# Interface edits in a minibinder against a protein adenylyltransferase

The surface that this 94-residue minibinder covers on its target, a protein adenylyltransferase, centres on a helix with exposed hydrophobic side chains at one end and polar ones at the other. Beside the helix lie strands and loops bearing both aspartates and nonpolar residues.

Target sequence: MSYNPDLEIYRKKLRKMLPQLEDRYNVKYIGLFGSYVRGEQTTESDLDILVEFSKTPTLFQFINLENYLSDTLGIKVDLVMKDSLKPNIGKYILNEVRAV

Starting binder sequence: MSERERALERIDELLRLLGRMKEARGREKEGYEPPEMYKNPEKRRRYAEEYMRETGLSAEQVLRQLVRRSMPDARRYAERVGDEEVRRFFEEFE

The predicted pose of the binder on its target:
Amino acid sequence: MSYNPDLEIYRKKLRKMLPQLEDRYNVKYIGLFGSYVRGEQTTESDLDILVEFSKTPTLFQFINLENYLSDTLGIKVDLVMKDSLKPNIGKYILNEVRAV
Amino acid sequence: MSERERALERIDELLRLLGRMKEARGREKEGYEPPEMYKNPEKRRRYAEEYMRETGLSAEQVLRQLVRRSMPDARRYAERVGDEEVRRFFEEFE
């Protein structure tokens, strides 16, 4: 099992943010997937974050959360709602996701 | 057409283009679509007006804020895939 120090840095930062994400943004679940989890990231890779909400956000709340994560983590975040996953292909994302 | 209405129409166009960019990213990953909130023009308009009320920002200020935030990603996207509509939209703000 390969260790990805970049992934663990972001995972720890997100874990410290959990109370605020829950309080301000109604985040129920947050996890990492994609190239960082697979160890395939480049310096230009987005950080892929899977999220579930306890209450559906407005469009601007969603955009603001994505921007807030990007600014705080210092990397372009691609925020993905679990409800937006396609049935068949979405299984690959769900199989690899690492909970924060 | 008023300045406010013109700005709201441009916000709607920007949000539609952002949804298209996210759709393309979802196809690259082969696993997701943009949130439903990007797809409906009426909802995009209502969300923009609600945001203006919450923040006290004018429509022009919201547009400028979104453009500034989105421009680096939009330029990379337009160059990578050759999306002329996205390129032209953001050129107006350079």

All structures and outcomes here are computed rather than measured, so every statement about binding is a prediction from a modelled interface. Each variant carries edits chosen by a script and is compared with the baseline, the best design up to that point. Edits always refer to binder residues.

## 1. R25→E

With R25→E, predicted affinity is far lower. In the starting design, binder R25 on helix 1 forms a salt bridge with target D46 and rests against D78. The variant cannot be placed reliably on the target, but a glutamate facing these aspartates would probably turn attraction into repulsion.

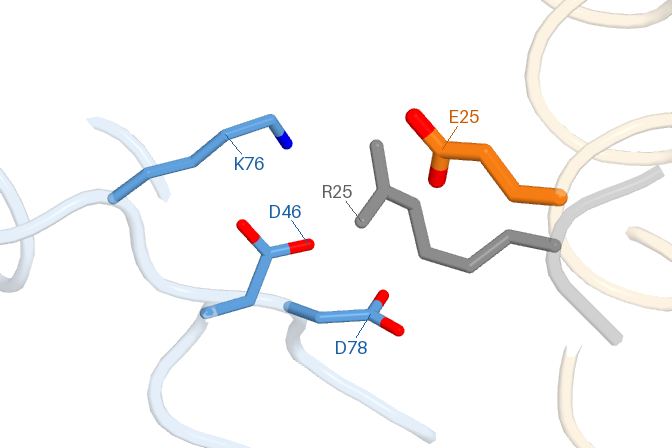
R25→E beside target D46, K76 and D78, with the old side chain in gray, the new one in orange and target residues in blue. These views use one predicted model apiece and draw its polar contacts as dashes; a bond that most other predictions lack is treated as absent in the text.

## 2. G31→L/Y38→W

G31→L/Y38→W scores below the baseline. Both sit in the loop after binder helix 1. L31 keeps the backbone hydrogen bond to target K86 and reaches F33, L85, I89 and I93, while W38 adds contacts with target P57, T58 and M81. Binder Y32, P35 and M37 each give up a packing partner, suggesting that added bulk disturbs the loop, though either edit could be responsible.

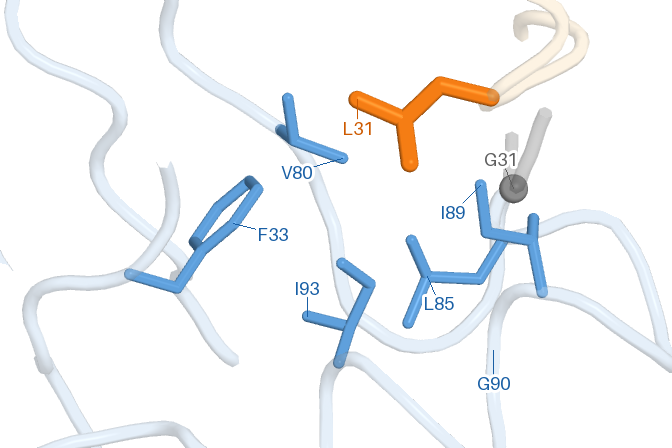
G31→L among target F33, L85, I89 and I93.

## 3. R25→A/Y38→H

R25→A/Y38→H is expected to hurt severely. No dependable bound arrangement emerges. Alanine cannot replace the salt bridge to target D46, and histidine offers less nonpolar surface than tyrosine to target L59 and F62. Either loss may contribute.

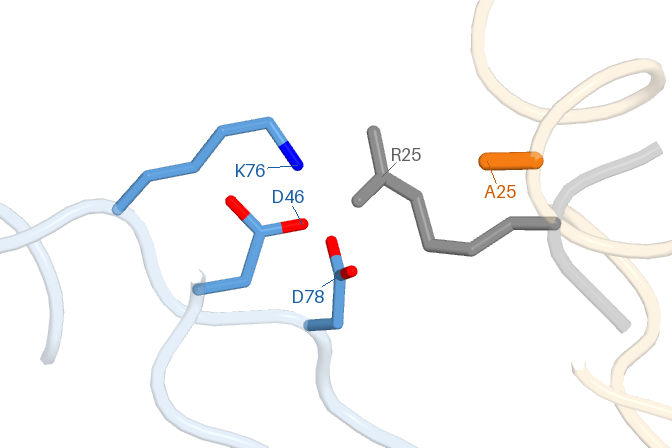
R25→A near target D46, K76 and D78.

## 4. Y51→I/R69→Y

Predicted affinity is much lower for Y51→I/R69→Y. In the baseline, Y51 on binder helix 2 lies against target F60, and R69 on helix 3 hydrogen-bonds to target N67 and pairs with D71. The edits remove a ring from the first site and a charge from the second, but the modelled complex is too uncertain to show which matters.

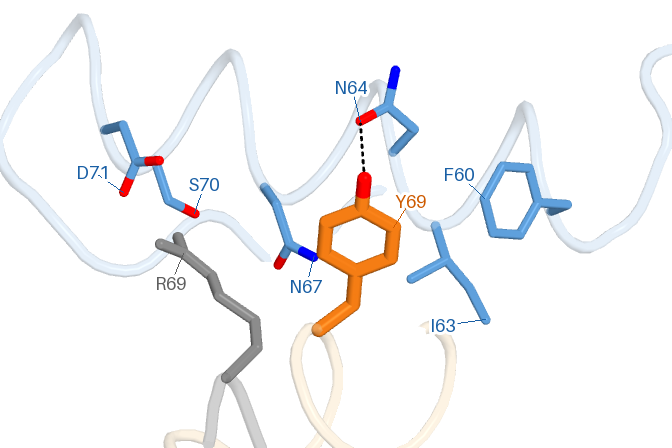
R69→Y with target N64, N67, S70 and D71.

## 5. L66→V

L66→V scores below the baseline. Both side chains touch target F60 from binder helix 3, so the contacts alone do not explain the drop. The shorter, β-branched valine may fit the ring less closely, and it is generally less suited to a helix.

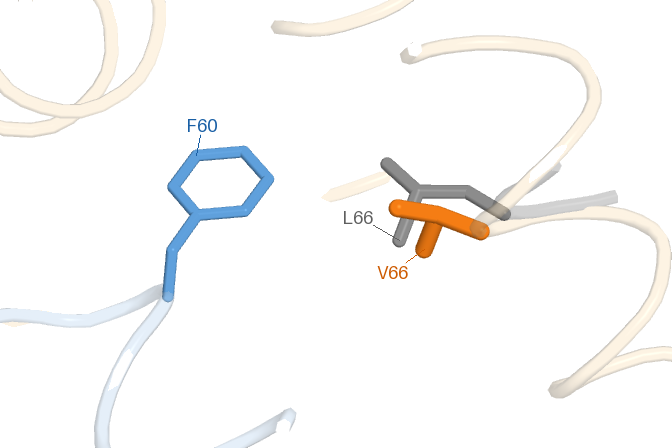
L66→V next to target F60.

## 6. Y51→L

Y51→L gives far lower predicted affinity. Leucine still meets target F60, but the packing around that ring shifts: binder L15 and A48 lose contact and E50 moves in. The broad aromatic face of tyrosine seems to seat F60 in a way that a smaller aliphatic group cannot.

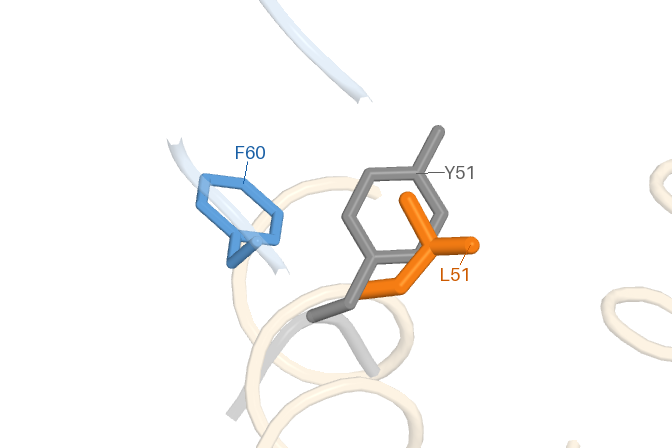
Y51→L at target F60, with the old binder laid onto the new pose.

## 7. M37→L

M37→L is expected to help, and it enters the baseline. In the binder loop, methionine spans target P57, T58, L59 and F62, whereas leucine touches only P57 and L59. Elsewhere, binder Y47 reaches target I63, and binder E50 hydrogen-bonds to target T58. Leucine may cover this nonpolar patch while giving up less flexibility, although the contacts do not settle the cause.

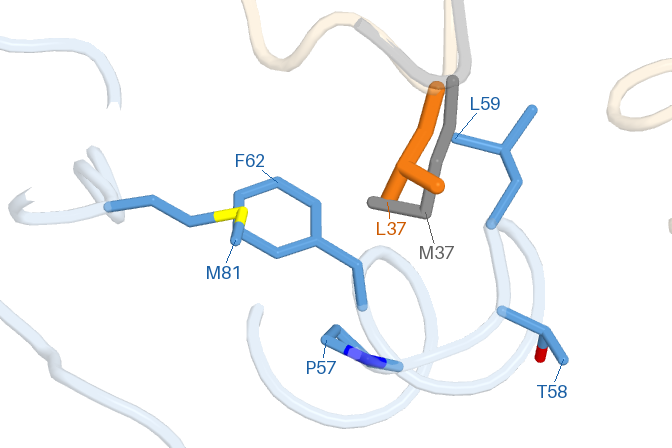
M37→L against target P57, T58, L59 and F62.

## 8. P34→A/Y47→G

P34→A/Y47→G scores above the baseline, and both edits are carried forward. Loop position 34 only grazes target S84 with either residue. On helix 2, glycine gives up the tyrosine's packing against target L59, F60 and I63, while binder L15, A48 and V62 gain contact with F60. Removing the ring may let the binder close around F60, but neither edit is tested alone.

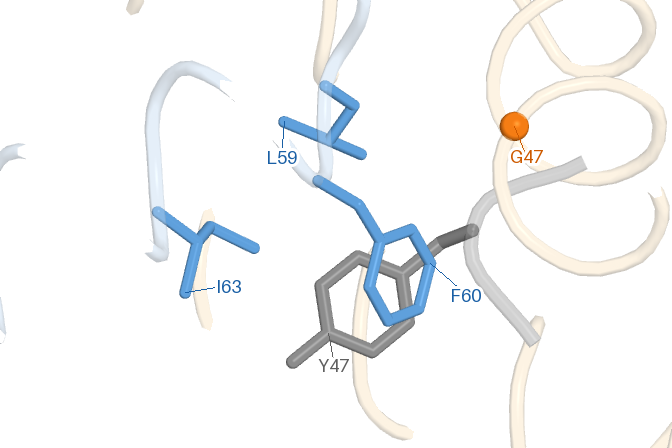
Y47→G facing target L59, F60 and I63.

## 9. R69→Q/D73→A

For R69→Q/D73→A, predicted affinity is lower. Glutamine keeps a hydrogen bond to target N67 but loses the bond to its backbone and the salt bridge to D71. Alanine gives up the salt bridge to target K76. Charge pairing along binder helix 3 therefore appears useful, with each edit's share unresolved.

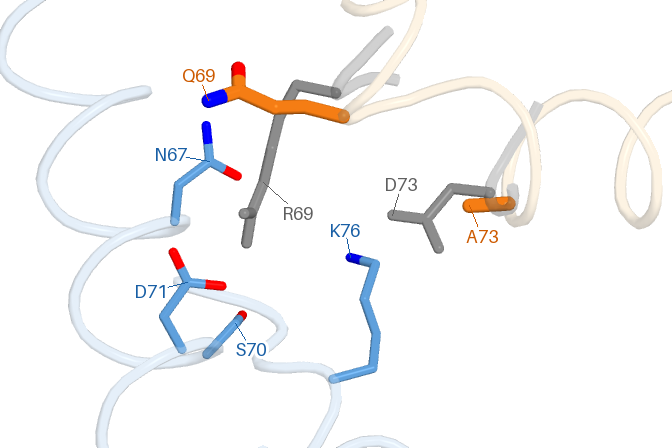
R69→Q/D73→A alongside target N67, S70, D71 and K76.

## 10. Y32→F/R69→I

Y32→F/R69→I is expected to hurt. In the binder loop, phenylalanine still lies on target V80 and L85 but lacks the hydroxyl that bonds to D78. Isoleucine touches target N67 without hydrogen-bonding to it or pairing with D71. Both edits strip away polar contacts, and the loss of binder R69 is a plausible cause shared with variant 9.

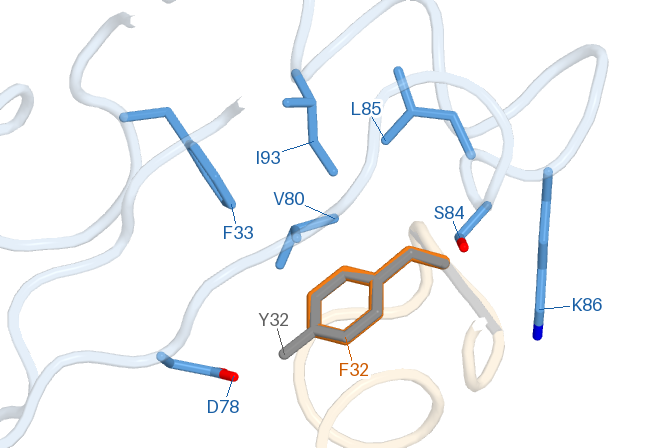
Y32→F near target D78, V80 and L85.

## 11. K22→Y/L66→F

K22→Y/L66→F scores about level with the baseline and is not retained. On helix 1, tyrosine loses the lysine's salt bridges to target E66 and D78, but keeps the hydrogen bond to the L79 backbone and leans on F62. Binder F66 adds contact with target I63, and binder R25 switches from target D46 to E66. The gains may offset the losses.

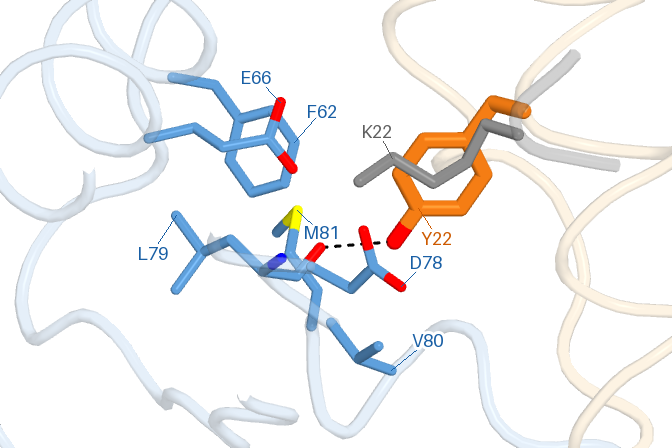
K22→Y among target F62, E66, D78 and L79.

## 12. G31→Y

Predicted affinity is essentially unchanged by G31→Y, so glycine stays. Tyrosine preserves the backbone hydrogen bond to target K86 and reaches F33 and I93, while binder Y32 leaves target L85. Position 31 evidently tolerates bulk without profiting from it, which hints that W38 is the costlier residue in variant 2.

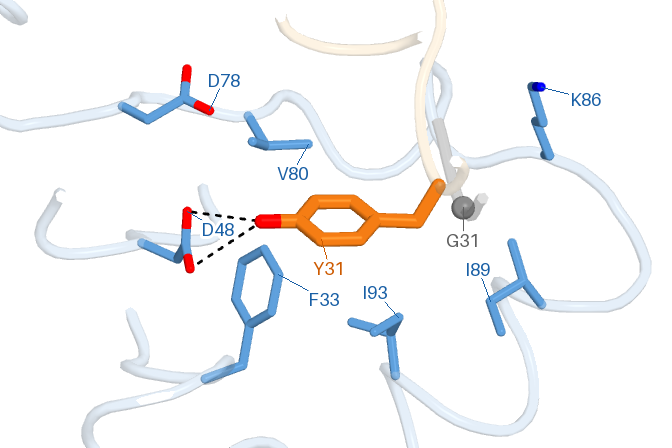
G31→Y beside target F33, K86, I89 and I93.

## 13. Y32→A

Y32→A is expected to make little difference, and the baseline stands. Alanine keeps contact with target V80 but loses L85 and the hydrogen bond to D78. That bond seems dispensable, pointing to R69→I as the likelier source of the drop in variant 10.

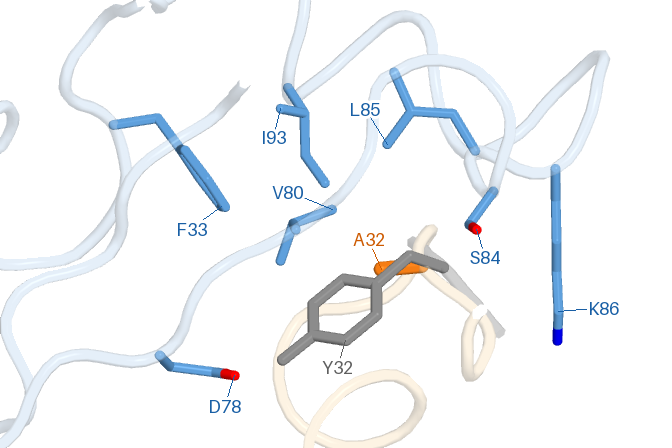
Y32→A with target D78, V80 and L85.

## 14. Y38→V

With Y38→V, predicted affinity is lower. Tyrosine stretches across target L59, F62 and I63, whereas valine reaches only L59. Binder P35 also parts from target M81, and binder A48 from target F60. Valine is probably too short to cover this hydrophobic face of the target helix.

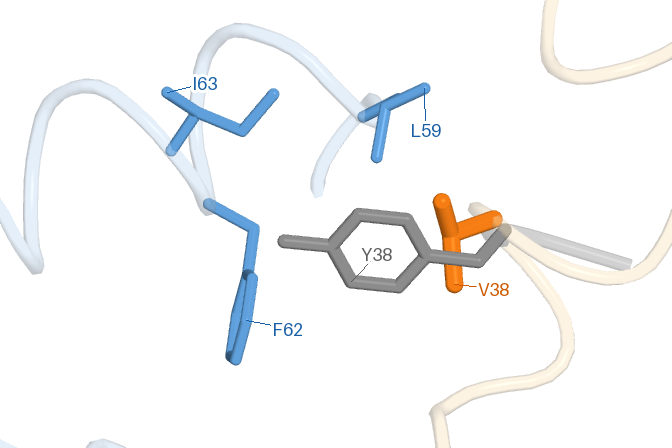
Y38→V facing target L59, F62 and I63.

## 15. K29→R/P35→R

K29→R/P35→R scores far below the baseline. At the end of helix 1, R29 keeps the salt bridge to target D48 and adds D46. R35 leaves the proline's nonpolar site on target F62 and M81 for S84, and the binder loop loses its backbone hydrogen bonds to target K86 and S84. Replacing the rigid proline is the likelier cause, although the edits are not separated.

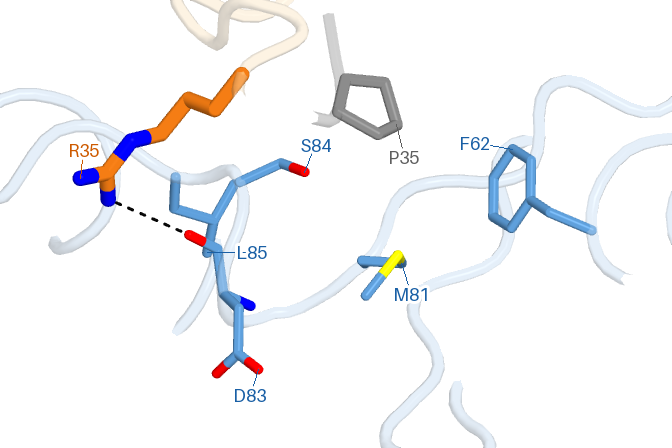
P35→R near target F62, M81 and S84.

## 16. K22→F/Y51→D

K22→F/Y51→D is expected to hurt greatly. Phenylalanine only brushes target F62 and supplies neither the salt bridges to E66 and D78 nor the hydrogen bond to L79. Aspartate hydrogen-bonds to target T58 and the F60 backbone, but has no ring to lay against F60. The loss of binder Y51 echoes variant 6, though both edits may contribute.

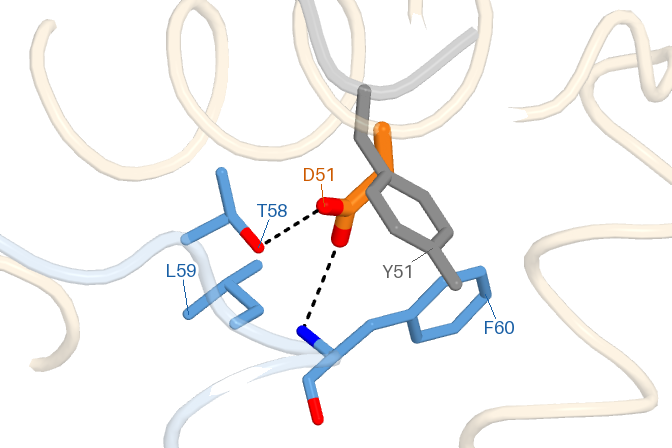
Y51→D at target T58, L59 and F60, with the old binder laid onto the new pose.

## 17. K22→F/L37→V

Predicted affinity is far lower with K22→F/L37→V. Phenylalanine now rests on target F62, again without the lysine's polar contacts, and valine keeps target L59 but loses P57 and T58. Since tyrosine is tolerated at binder position 22 in variant 11, the hydrogen bond to target L79 may matter, but the differing companion edits leave this uncertain.

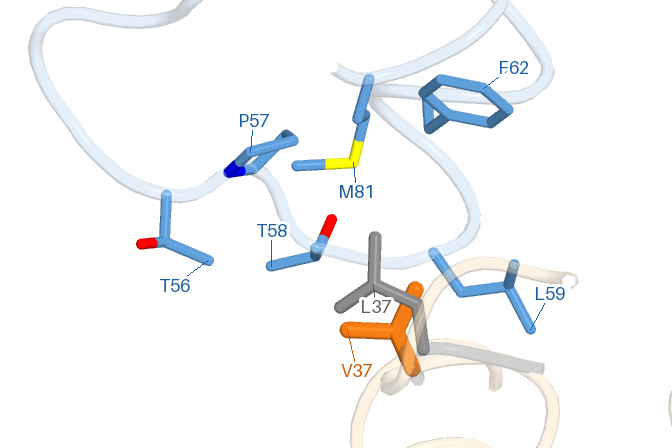
L37→V against target P57, T58, L59 and F62.

## 18. E30→G/G47→D

E30→G/G47→D scores above the baseline, and both edits are kept. Loop position 30 remains at the fringe, near target I89. Where binder G47 hardly reaches target F60, aspartate sits against T58 and L59 and hydrogen-bonds to the L59 backbone. Binder L37 also gains target M81. A carboxylate suits the exposed amides at the start of a helix, which may explain the gain, although E30→G could contribute.

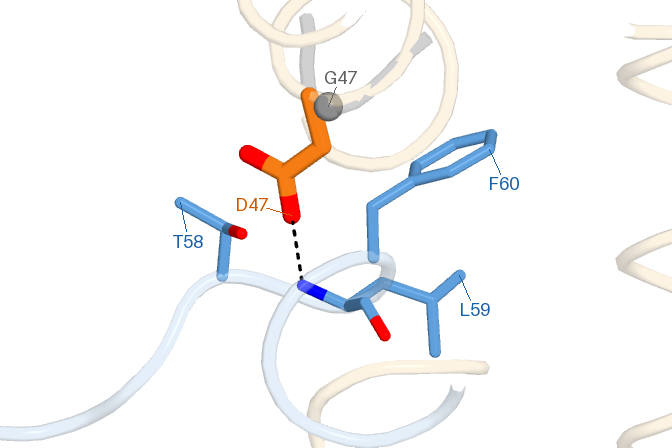
G47→D beside target T58, L59 and F60.

## The final design and what the target favors

Variant 18 is the best design overall. It carries E30→G/P34→A/M37→L/Y47→D relative to the start, and its predicted affinity is far higher, with a confidently modelled interface.

Final binder sequence: MSERERALERIDELLRLLGRMKEARGREKGGYEAPELYKNPEKRRRDAEEYMRETGLSAEQVLRQLVRRSMPDARRYAERVGDEEVRRFFEEFE

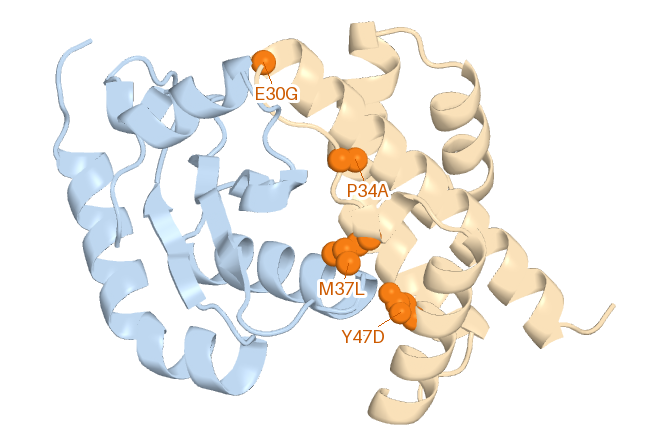
The whole final complex, with the target in pale blue, the binder in pale orange and side chains that differ from the start as orange spheres.

The predictions favor closely fitted hydrophobic cover over target L59, F60 and F62. On the binder, that means tyrosine at 38 and 51, leucine at 37 and 66, and probably proline at 35, in a loop whose backbone pairs with target S84 and K86. Binder position 47 appears to prefer something smaller than tyrosine, with aspartate able to bond to the target backbone.

Around this core, the models favor complementary polar groups: binder R25 and K29 facing the target's aspartates, a donor at binder position 22 for the backbone of target L79, and binder R69 and D73 opposite target D71 and K76. Binder positions 31 and 32 are more forgiving. The changes to avoid are an acid at 25, a nonaromatic residue at 51, valine at 38 or 66 and, on the evidence of paired edits, phenylalanine at 22, arginine at 35 or an uncharged residue at 69.